Nanobody design against bacterial small ribosomal subunit protein bS20

Target, bS20: MANHKSAEKRNRQAQASRLRNKMNKTKMKTIIRKLDEAVVAGTADVAQDVLKEATSVIAKTASKGTIHKRNASRKISRLAKRVNKMTTAA

Starting nanobody, numbered sequentially rather than by an antibody scheme: QLQLVESGGGLVQAGGSLRLSCTASGSAYMMGWFRQGPGKEREFVAYIFIRDGSTYYADSVKGRFTISRDNAKNTLYLQMNSLKSEDTAVYYCAADVLIGGPWYRVWGKGTRVTVSS

Here is the predicted structure of the unmutated complex.
Amino acid sequence: MANHKSAEKRNRQAQASRLRNKMNKTKMKTIIRKLDEAVVAGTADVAQDVLKEATSVIAKTASKGTIHKRNASRKISRLAKRVNKMTTAA
Amino acid sequence: QLQLVESGGGLVQAGGSLRLSCTASGSAYMMGWFRQGPGKEREFVAYIFIRDGSTYYADSVKGRFTISRDNAKNTLYLQMNSLKSEDTAVYYCAADVLIGGPWYRVWGKGTRVTVSS
């Protein structure tokens, strides 16, 4: 027969994990939006500094298990390419 | 079109302090300070995102300069401490806005800062 206390513990732990992942994803989305704003505005100097911050946030999100490391690396690379195009376009 | 009016430039001795002001006639998404020294290209100094108040600084001014904003007065400030001769430049206020189209930048006319040794 099912152990009700063990099932309740697993449910609480799952709920806490889902909340942490949501908070981590929201932080990541916020910094990516900020980078997008700097890129659209053509503010290359600011975009480079925001990229450093975004790289750190995305890497931390992956180290917390919210996203896979390979996915984090791809996100960082794509963002870096967008910022690099700003500095090489004349 | 958004208008920016800078003030607060002047002559100051090395090690001294100066506060620049920039009053905006309207709203912007991001605002900042740039400077152009003698014979140099215009360079980034400091920036602020209006939505969340996040600030960003050029490495050459970190720890010495502080950007801030008074929302009620729609005024941007640059507090410049521990000034060096290398800080001598015309300082420009900039605002990045979106009105009915793509983002564009508005510049102030500039205010001159001279740091004597």
């Amino acid at each position: 027969m099912a152990n009700h206390k063990s099932a309740e513990k697993r449910n609480r732990q799952a709920q806490a994990s889902r909340l942490r992942n949501k908070m981590n994803k929201t932080k990541m989305k916020t910094i990516i939006r900020k980078l997008d704003e700097a890129v659209v505005a053509g503010t290359a100097d600011v975009a480079q500094d925001v990229l450093k911050e975004a790289t750190s946030v995305i890497a931390k999100t992956a180290s917390k298990g919210t996203i896979h490391k390979r996915n984090a690396s791809r996100k960082i690379s794509r963002l870096a390419k967008r910022v690099n195009k700003m500095t090489t376009a004349a | 079109q958004l208008q920016l009016v800078e003030s607060g430039g002047g002559l100051v001795q090395a090690g001294g302090s100066l506060r620049l002001s920039c009053t905006a006639s309207g709203s912007a998404y991001m605002m900042g300070w740039f400077r152009q020294g003698p014979g140099k290209e215009r360079e980034f100094v400091a920036y602020i995102f209006i939505r969340d108040g996040s600030t960003y600084y050029a490495d050459s001014v970190k720890g010495r300069f502080t950007i801030s904003r008074d929302n009620a007065k729609n005024t941007l400030y640059l507090q410049m401490n521990s000034l060096k001769s290398e800080d001598t430049a015309v300082y420009y206020c900039a605002a990045d806005v979106l009105i009915g189209g793509p983002w564009y930048r508005v510049w102030g006319k500039g205010t001159r800062v001279t740091v004597s040794s």

All structures and binding outcomes here are computed, and none comes from a measurement.

1. M30F+Y56D changes binder Met30 in CDR1, which rests against target Glu37, and binder Tyr56, which hydrogen-bonds to target Lys34 and Glu53. Against the starting sequence, this variant ranks lower for predicted binding. No reliable pose emerges, possibly because aspartate brings negative charge near target Asp49 and Glu53.

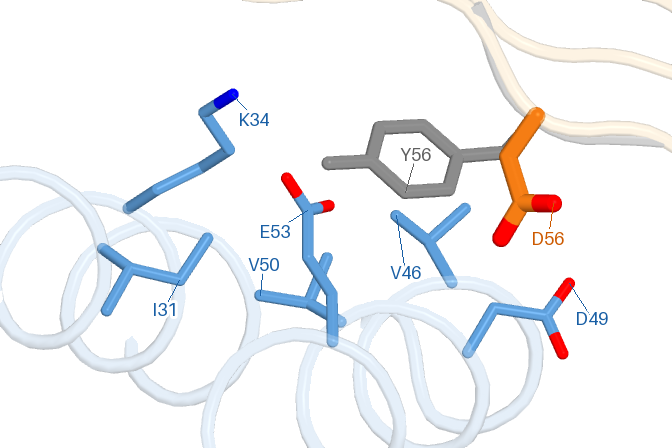
Y56D overlaid on the parent pose near target Lys34, Asp49 and Glu53, with the old side chain gray, the new one orange and target residues blue. Dashes in these pictures mark polar contacts in a single prediction; the description keeps to bonds found in a majority of the models.

2. D52E+W103Y changes binder Asp52 in CDR2, salt-bridged to target Lys34, and binder Trp103 in CDR3, against target Val40 and Ala41. The pair is predicted to favor binding and enters the parent sequence. Binder Glu52 now pairs with target Arg33 and touches Thr30 and Lys34, while binder Tyr103 adds contact with target Glu37. Glutamate's longer reach may help, though neither edit is isolated.

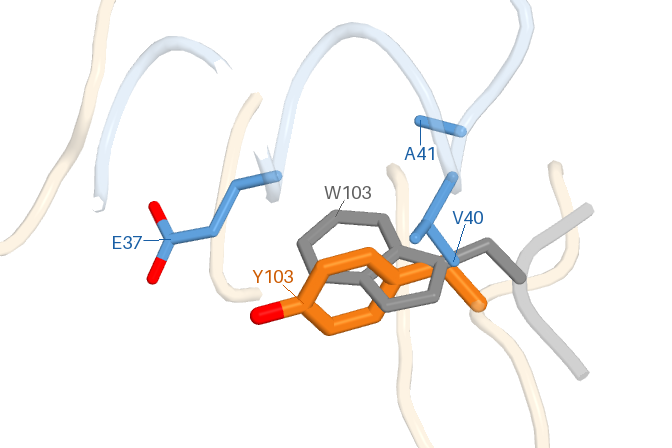
W103Y beside target Glu37, Val40 and Ala41.

3. Y56N+P102W replaces binder Tyr56, whose ring lies over target Val46, Asp49 and Val50, and binder Pro102, which grazes target Val40. The modelled variant is seemingly a far weaker binder. Its placement is uncertain; the lost ring or the added CDR3 bulk could be responsible.

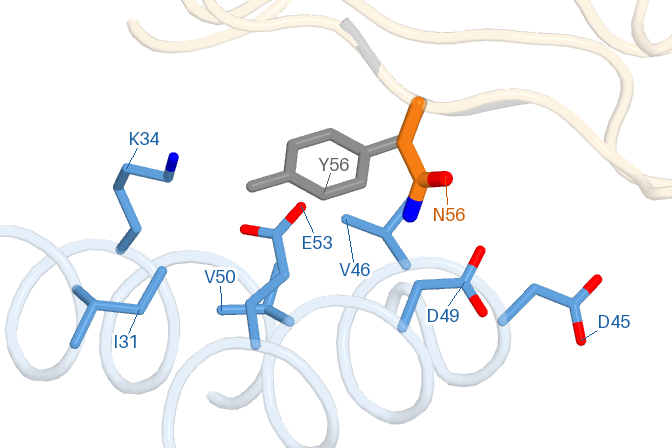
Y56N overlaid on the parent pose near target Lys34, Val50 and Glu53.

4. R105S shortens binder Arg105 in CDR3, which hydrogen-bonds to Thr43 in a target loop. The computed call is far worse. No dependable pose results, and serine is probably too short to keep that bond.

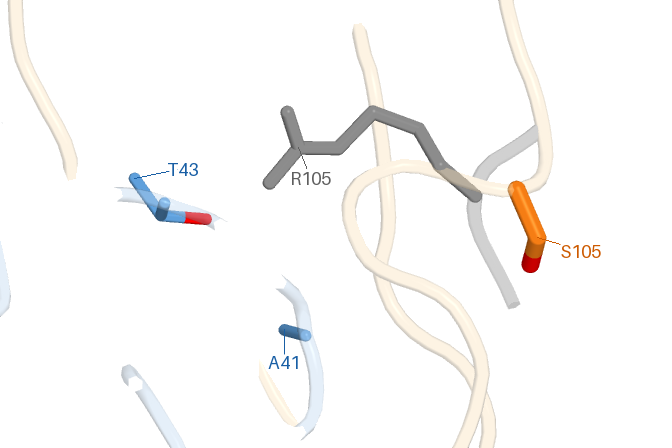
R105S overlaid on the parent pose near target Ala41 and Thr43.

5. M30N+Y103I changes binder Met30 and Tyr103, which both touch target Glu37. Predicted engagement improves greatly, and both edits join the parent sequence. Binder Asn30 hydrogen-bonds to target Glu37, and binder Ile103 covers target Val40 and Ala41. Binder Phe49 also gains contact with target Val50, and binder Arg51 a salt bridge to target Glu37. Matching an amide to the acid and an aliphatic group to the nonpolar patch plausibly explains the joint gain.

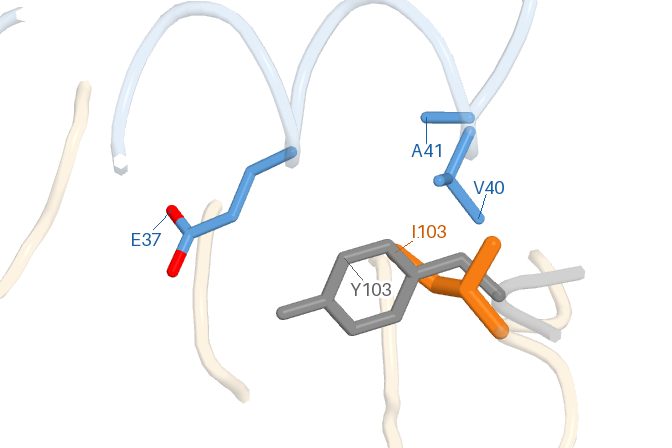
Y103I beside target Glu37, Val40 and Ala41.

6. R105K swaps binder Arg105, the partner of target Thr43, for another long cation. Benchmarked against the parent sequence, it ranks about equally for predicted binding and is not kept. Lysine preserves the hydrogen bond, and binder Tyr47 gains contact with target Thr43. A long donor seems sufficient here.

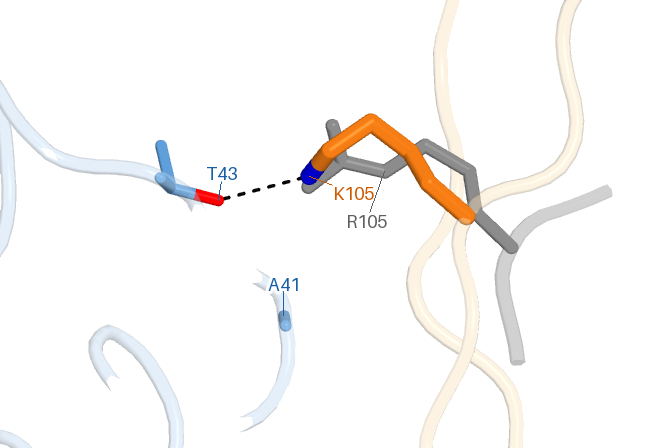
R105K beside target Ala41 and Thr43.

7. N30F+I103L changes binder Asn30, bonded to target Glu37, and binder Ile103, against target Val40 and Ala41. Together, the edits are predicted to disfavor binding strongly. The binder cannot be placed reliably. Phenylalanine cannot replace the amide's hydrogen bond, though leucine's different branching may also matter.

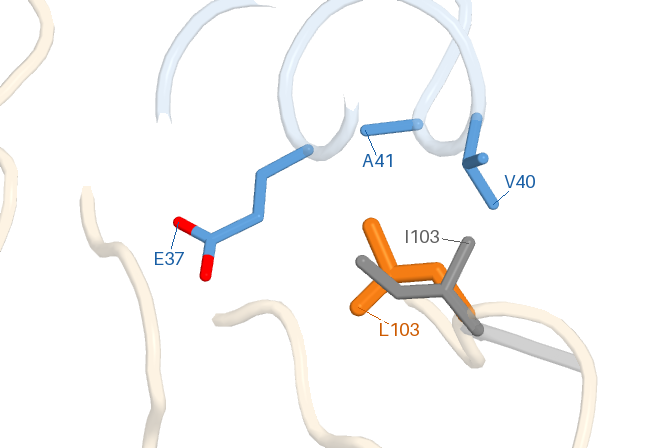
I103L overlaid on the parent pose near target Glu37, Val40 and Ala41.

8. R51T+R105L removes binder Arg51, which pairs with target Glu37 beside target Arg33, and binder Arg105, bonded to target Thr43. In the model, this variant looks like a much weaker binder. Its pose is unresolved, perhaps because both polar links are removed at once.

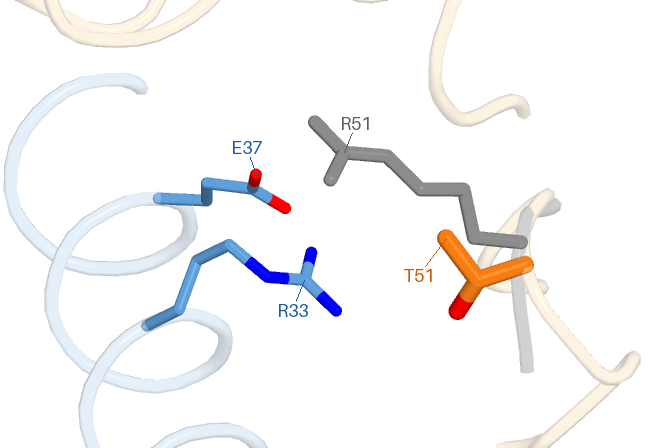
R51T overlaid on the parent pose near target Arg33 and Glu37.

9. Y47L+Y56N replaces the binder tyrosines flanking the CDR2 loop, both touching target Val46, with the second also bonded to target Lys34 and Glu53. The prediction comes out far worse. No trustworthy pose is found, which may reflect lost aromatic cover over the target helix.

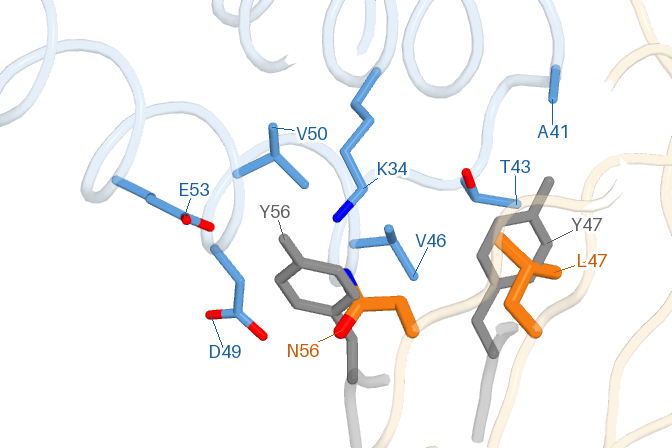
Y47L+Y56N with target Lys34, Val46, Val50 and Glu53.

10. Y29K changes binder Tyr29 in CDR1, which has no consistent target contact. Modelled engagement improves, and the edit enters the parent sequence. Binder Lys29 forms a salt bridge with target Glu37, while binder Arg51 loses its own bridge and its packing against target Arg33. Lysine may be the better-placed partner for the acid, despite also lying near the positive Arg33.

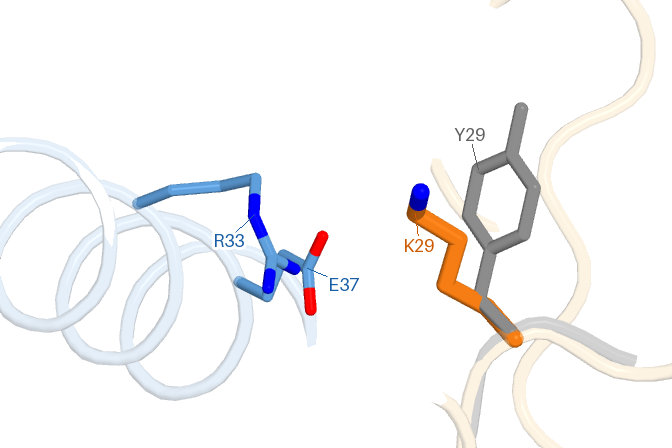
Y29K beside target Arg33 and Glu37.

11. R51S+R105L replaces binder Arg51, now merely close to target Arg33, and binder Arg105, bonded to target Thr43. Compared with the parent sequence, the variant ranks lower for predicted binding. Serine only brushes target Arg33, leucine touches target Thr43 without bonding, and binder Tyr56 loses packing against target Lys34 and Val46. These losses may outweigh any relief of charge repulsion.

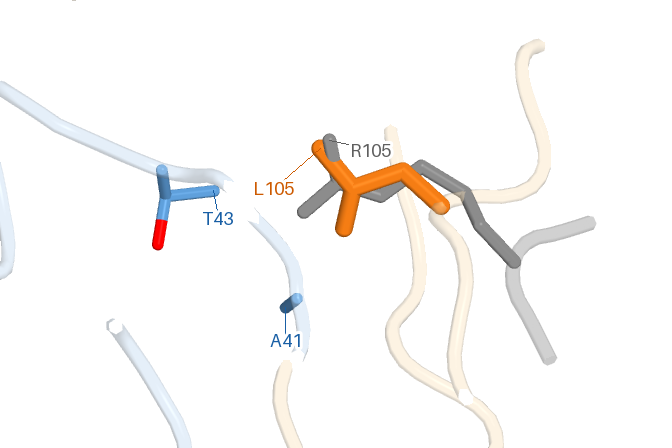
R105L beside target Ala41 and Thr43.

12. Y47F+Y56F removes the hydroxyls from binder Tyr47, against target Val46, and binder Tyr56, bonded to target Lys34 and Glu53. Taken together, the edits appear to disfavor binding in the model. Both rings still touch target Val46, but binder Phe56 loses target Lys34 and Glu53, suggesting that the hydroxyl at 56 matters.

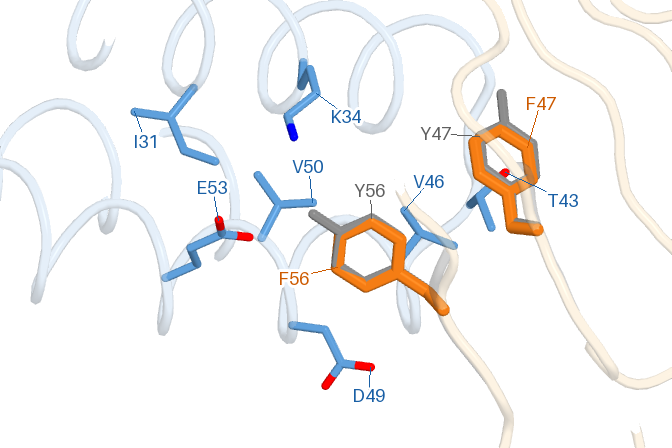
Y47F+Y56F with target Lys34, Val46, Asp49 and Glu53.

13. R51G+Y56T changes binder Arg51, near target Arg33, and binder Tyr56, which spans target Lys34, Val50 and Glu53. As modelled, the variant seems a far weaker binder. It has no convincing pose. Threonine lacks tyrosine's reach, and glycine may loosen CDR2.

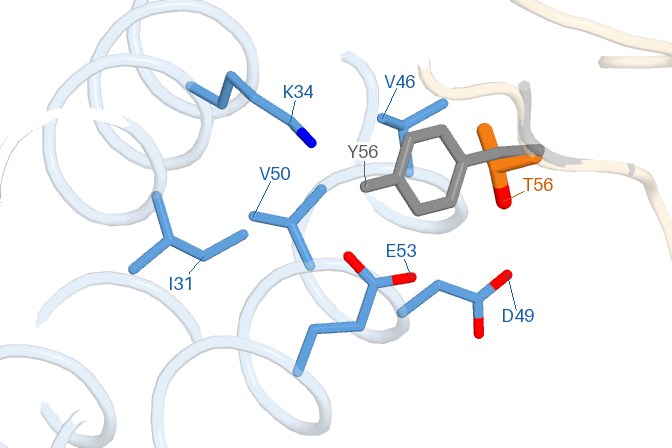
Y56T overlaid on the parent pose near target Lys34, Val50 and Glu53.

14. E52P+S54T changes binder Glu52, salt-bridged to target Arg33, and binder Ser54, hydrogen-bonded to target Lys34. The computed verdict is far worse. Threonine keeps its bond, but proline only skims target Lys34, and binder Tyr56 loses its bond to that lysine. The missing salt bridge and a constrained backbone are plausible causes.

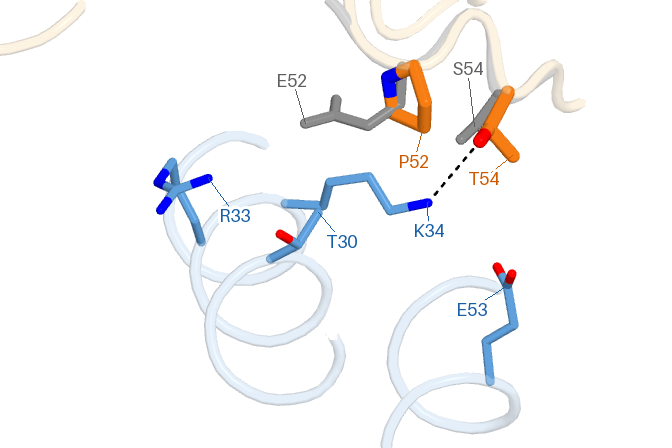
E52P+S54T with target Thr30, Arg33, Lys34 and Glu53.

15. N30L+S54G changes binder Asn30 and Ser54, hydrogen-bonded to target Glu37 and Lys34 respectively. Predicted engagement falls sharply relative to the parent sequence. No clear pose emerges, possibly because neither replacement offers a side-chain hydrogen bond.

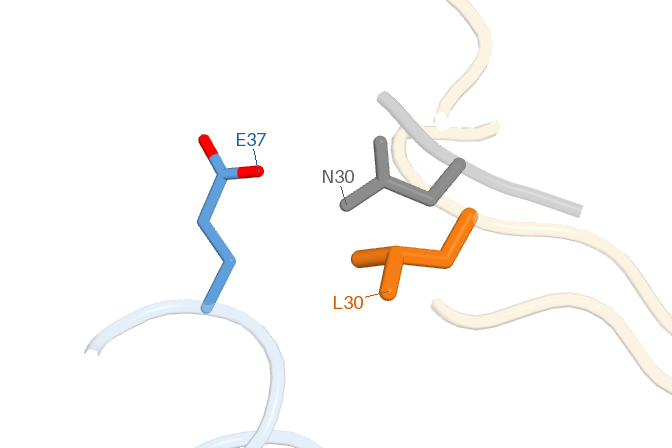
N30L with target Glu37.

16. F49Y+Y56T changes binder Phe49 in CDR2 and binder Tyr56, both lying against target Lys34, Val46 and Val50. Set against the parent sequence, the variant ranks far lower for predicted binding. Its contacts are uncertain. Losing the ring at 56 may be enough, so the effect of a hydroxyl at 49 is unknown.

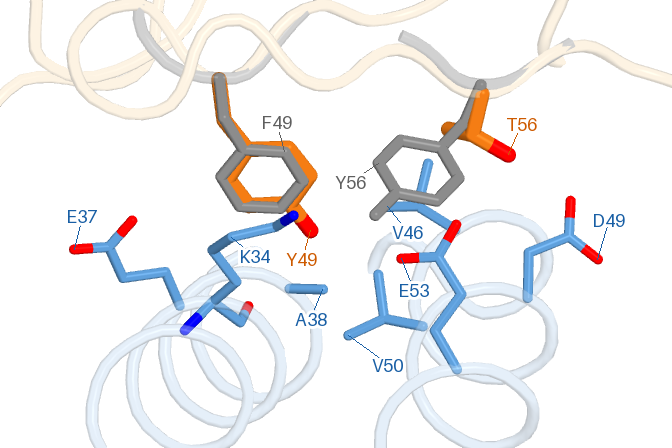
F49Y+Y56T overlaid on the parent pose near target Lys34, Val46 and Val50.

17. R51Q+Y56L changes binder Arg51, near target Arg33, and binder Tyr56, bonded to target Lys34 and Glu53. As a pair, the edits are predicted to disfavor binding heavily. The binder adopts another pose, with glutamine making no lasting contact and leucine against target Arg33, Asp36 and Glu37. This suggests that the tyrosine helps set the binder's orientation.

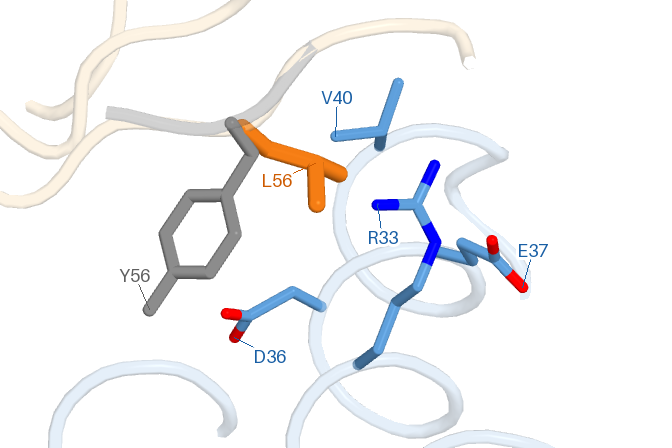
Y56L near target Arg33, Asp36 and Glu37, with the parent binder overlaid on the new pose.

The best design overall is variant 10, carrying Y29K+M30N+D52E+W103I: QLQLVESGGGLVQAGGSLRLSCTASGSAKNMGWFRQGPGKEREFVAYIFIREGSTYYADSVKGRFTISRDNAKNTLYLQMNSLKSEDTAVYYCAADVLIGGPIYRVWGKGTRVTVSS

It ranks far above the start for predicted binding, with moderate confidence in its modelled interface.

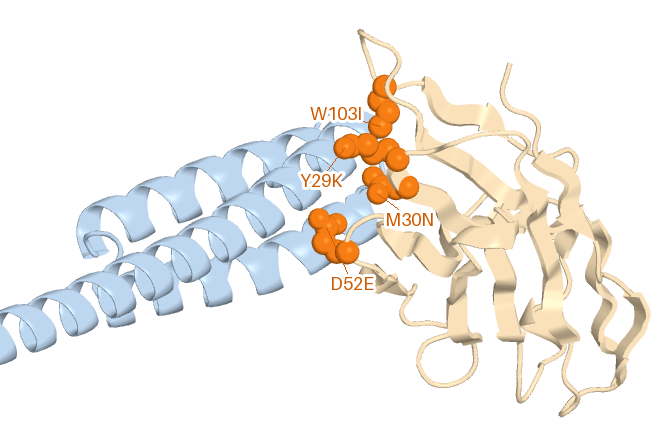
The final complex, with the target pale blue, the binder pale orange and side chains that differ from the start as orange spheres.

The predictions favor a binder with aromatic rings over the target's helical surface. Binder Phe44, Tyr47, Phe49 and Tyr56 gather around target Val46, and Tyr56 also hydrogen-bonds to target Lys34 and Glu53. Every variant replacing Tyr56 fares worse, although each carries a second edit.

Around these rings, the models favor matched polar partners: binder Lys29 and Asn30 for target Glu37, binder Glu52 for target Arg33, and binder Ser54 for target Lys34. Binder position 105 suits a long donor, arginine or lysine, for target Thr43. Isoleucine at binder position 103 arrives with a large predicted gain, but it is not among the final contacts and its own contribution is unclear.

The predictions argue against serine at binder position 105. On the less direct evidence of paired edits, they also disfavor leucine there, hydrophobic residues at 30, proline at 52, and loss of the ring or hydroxyl at 56.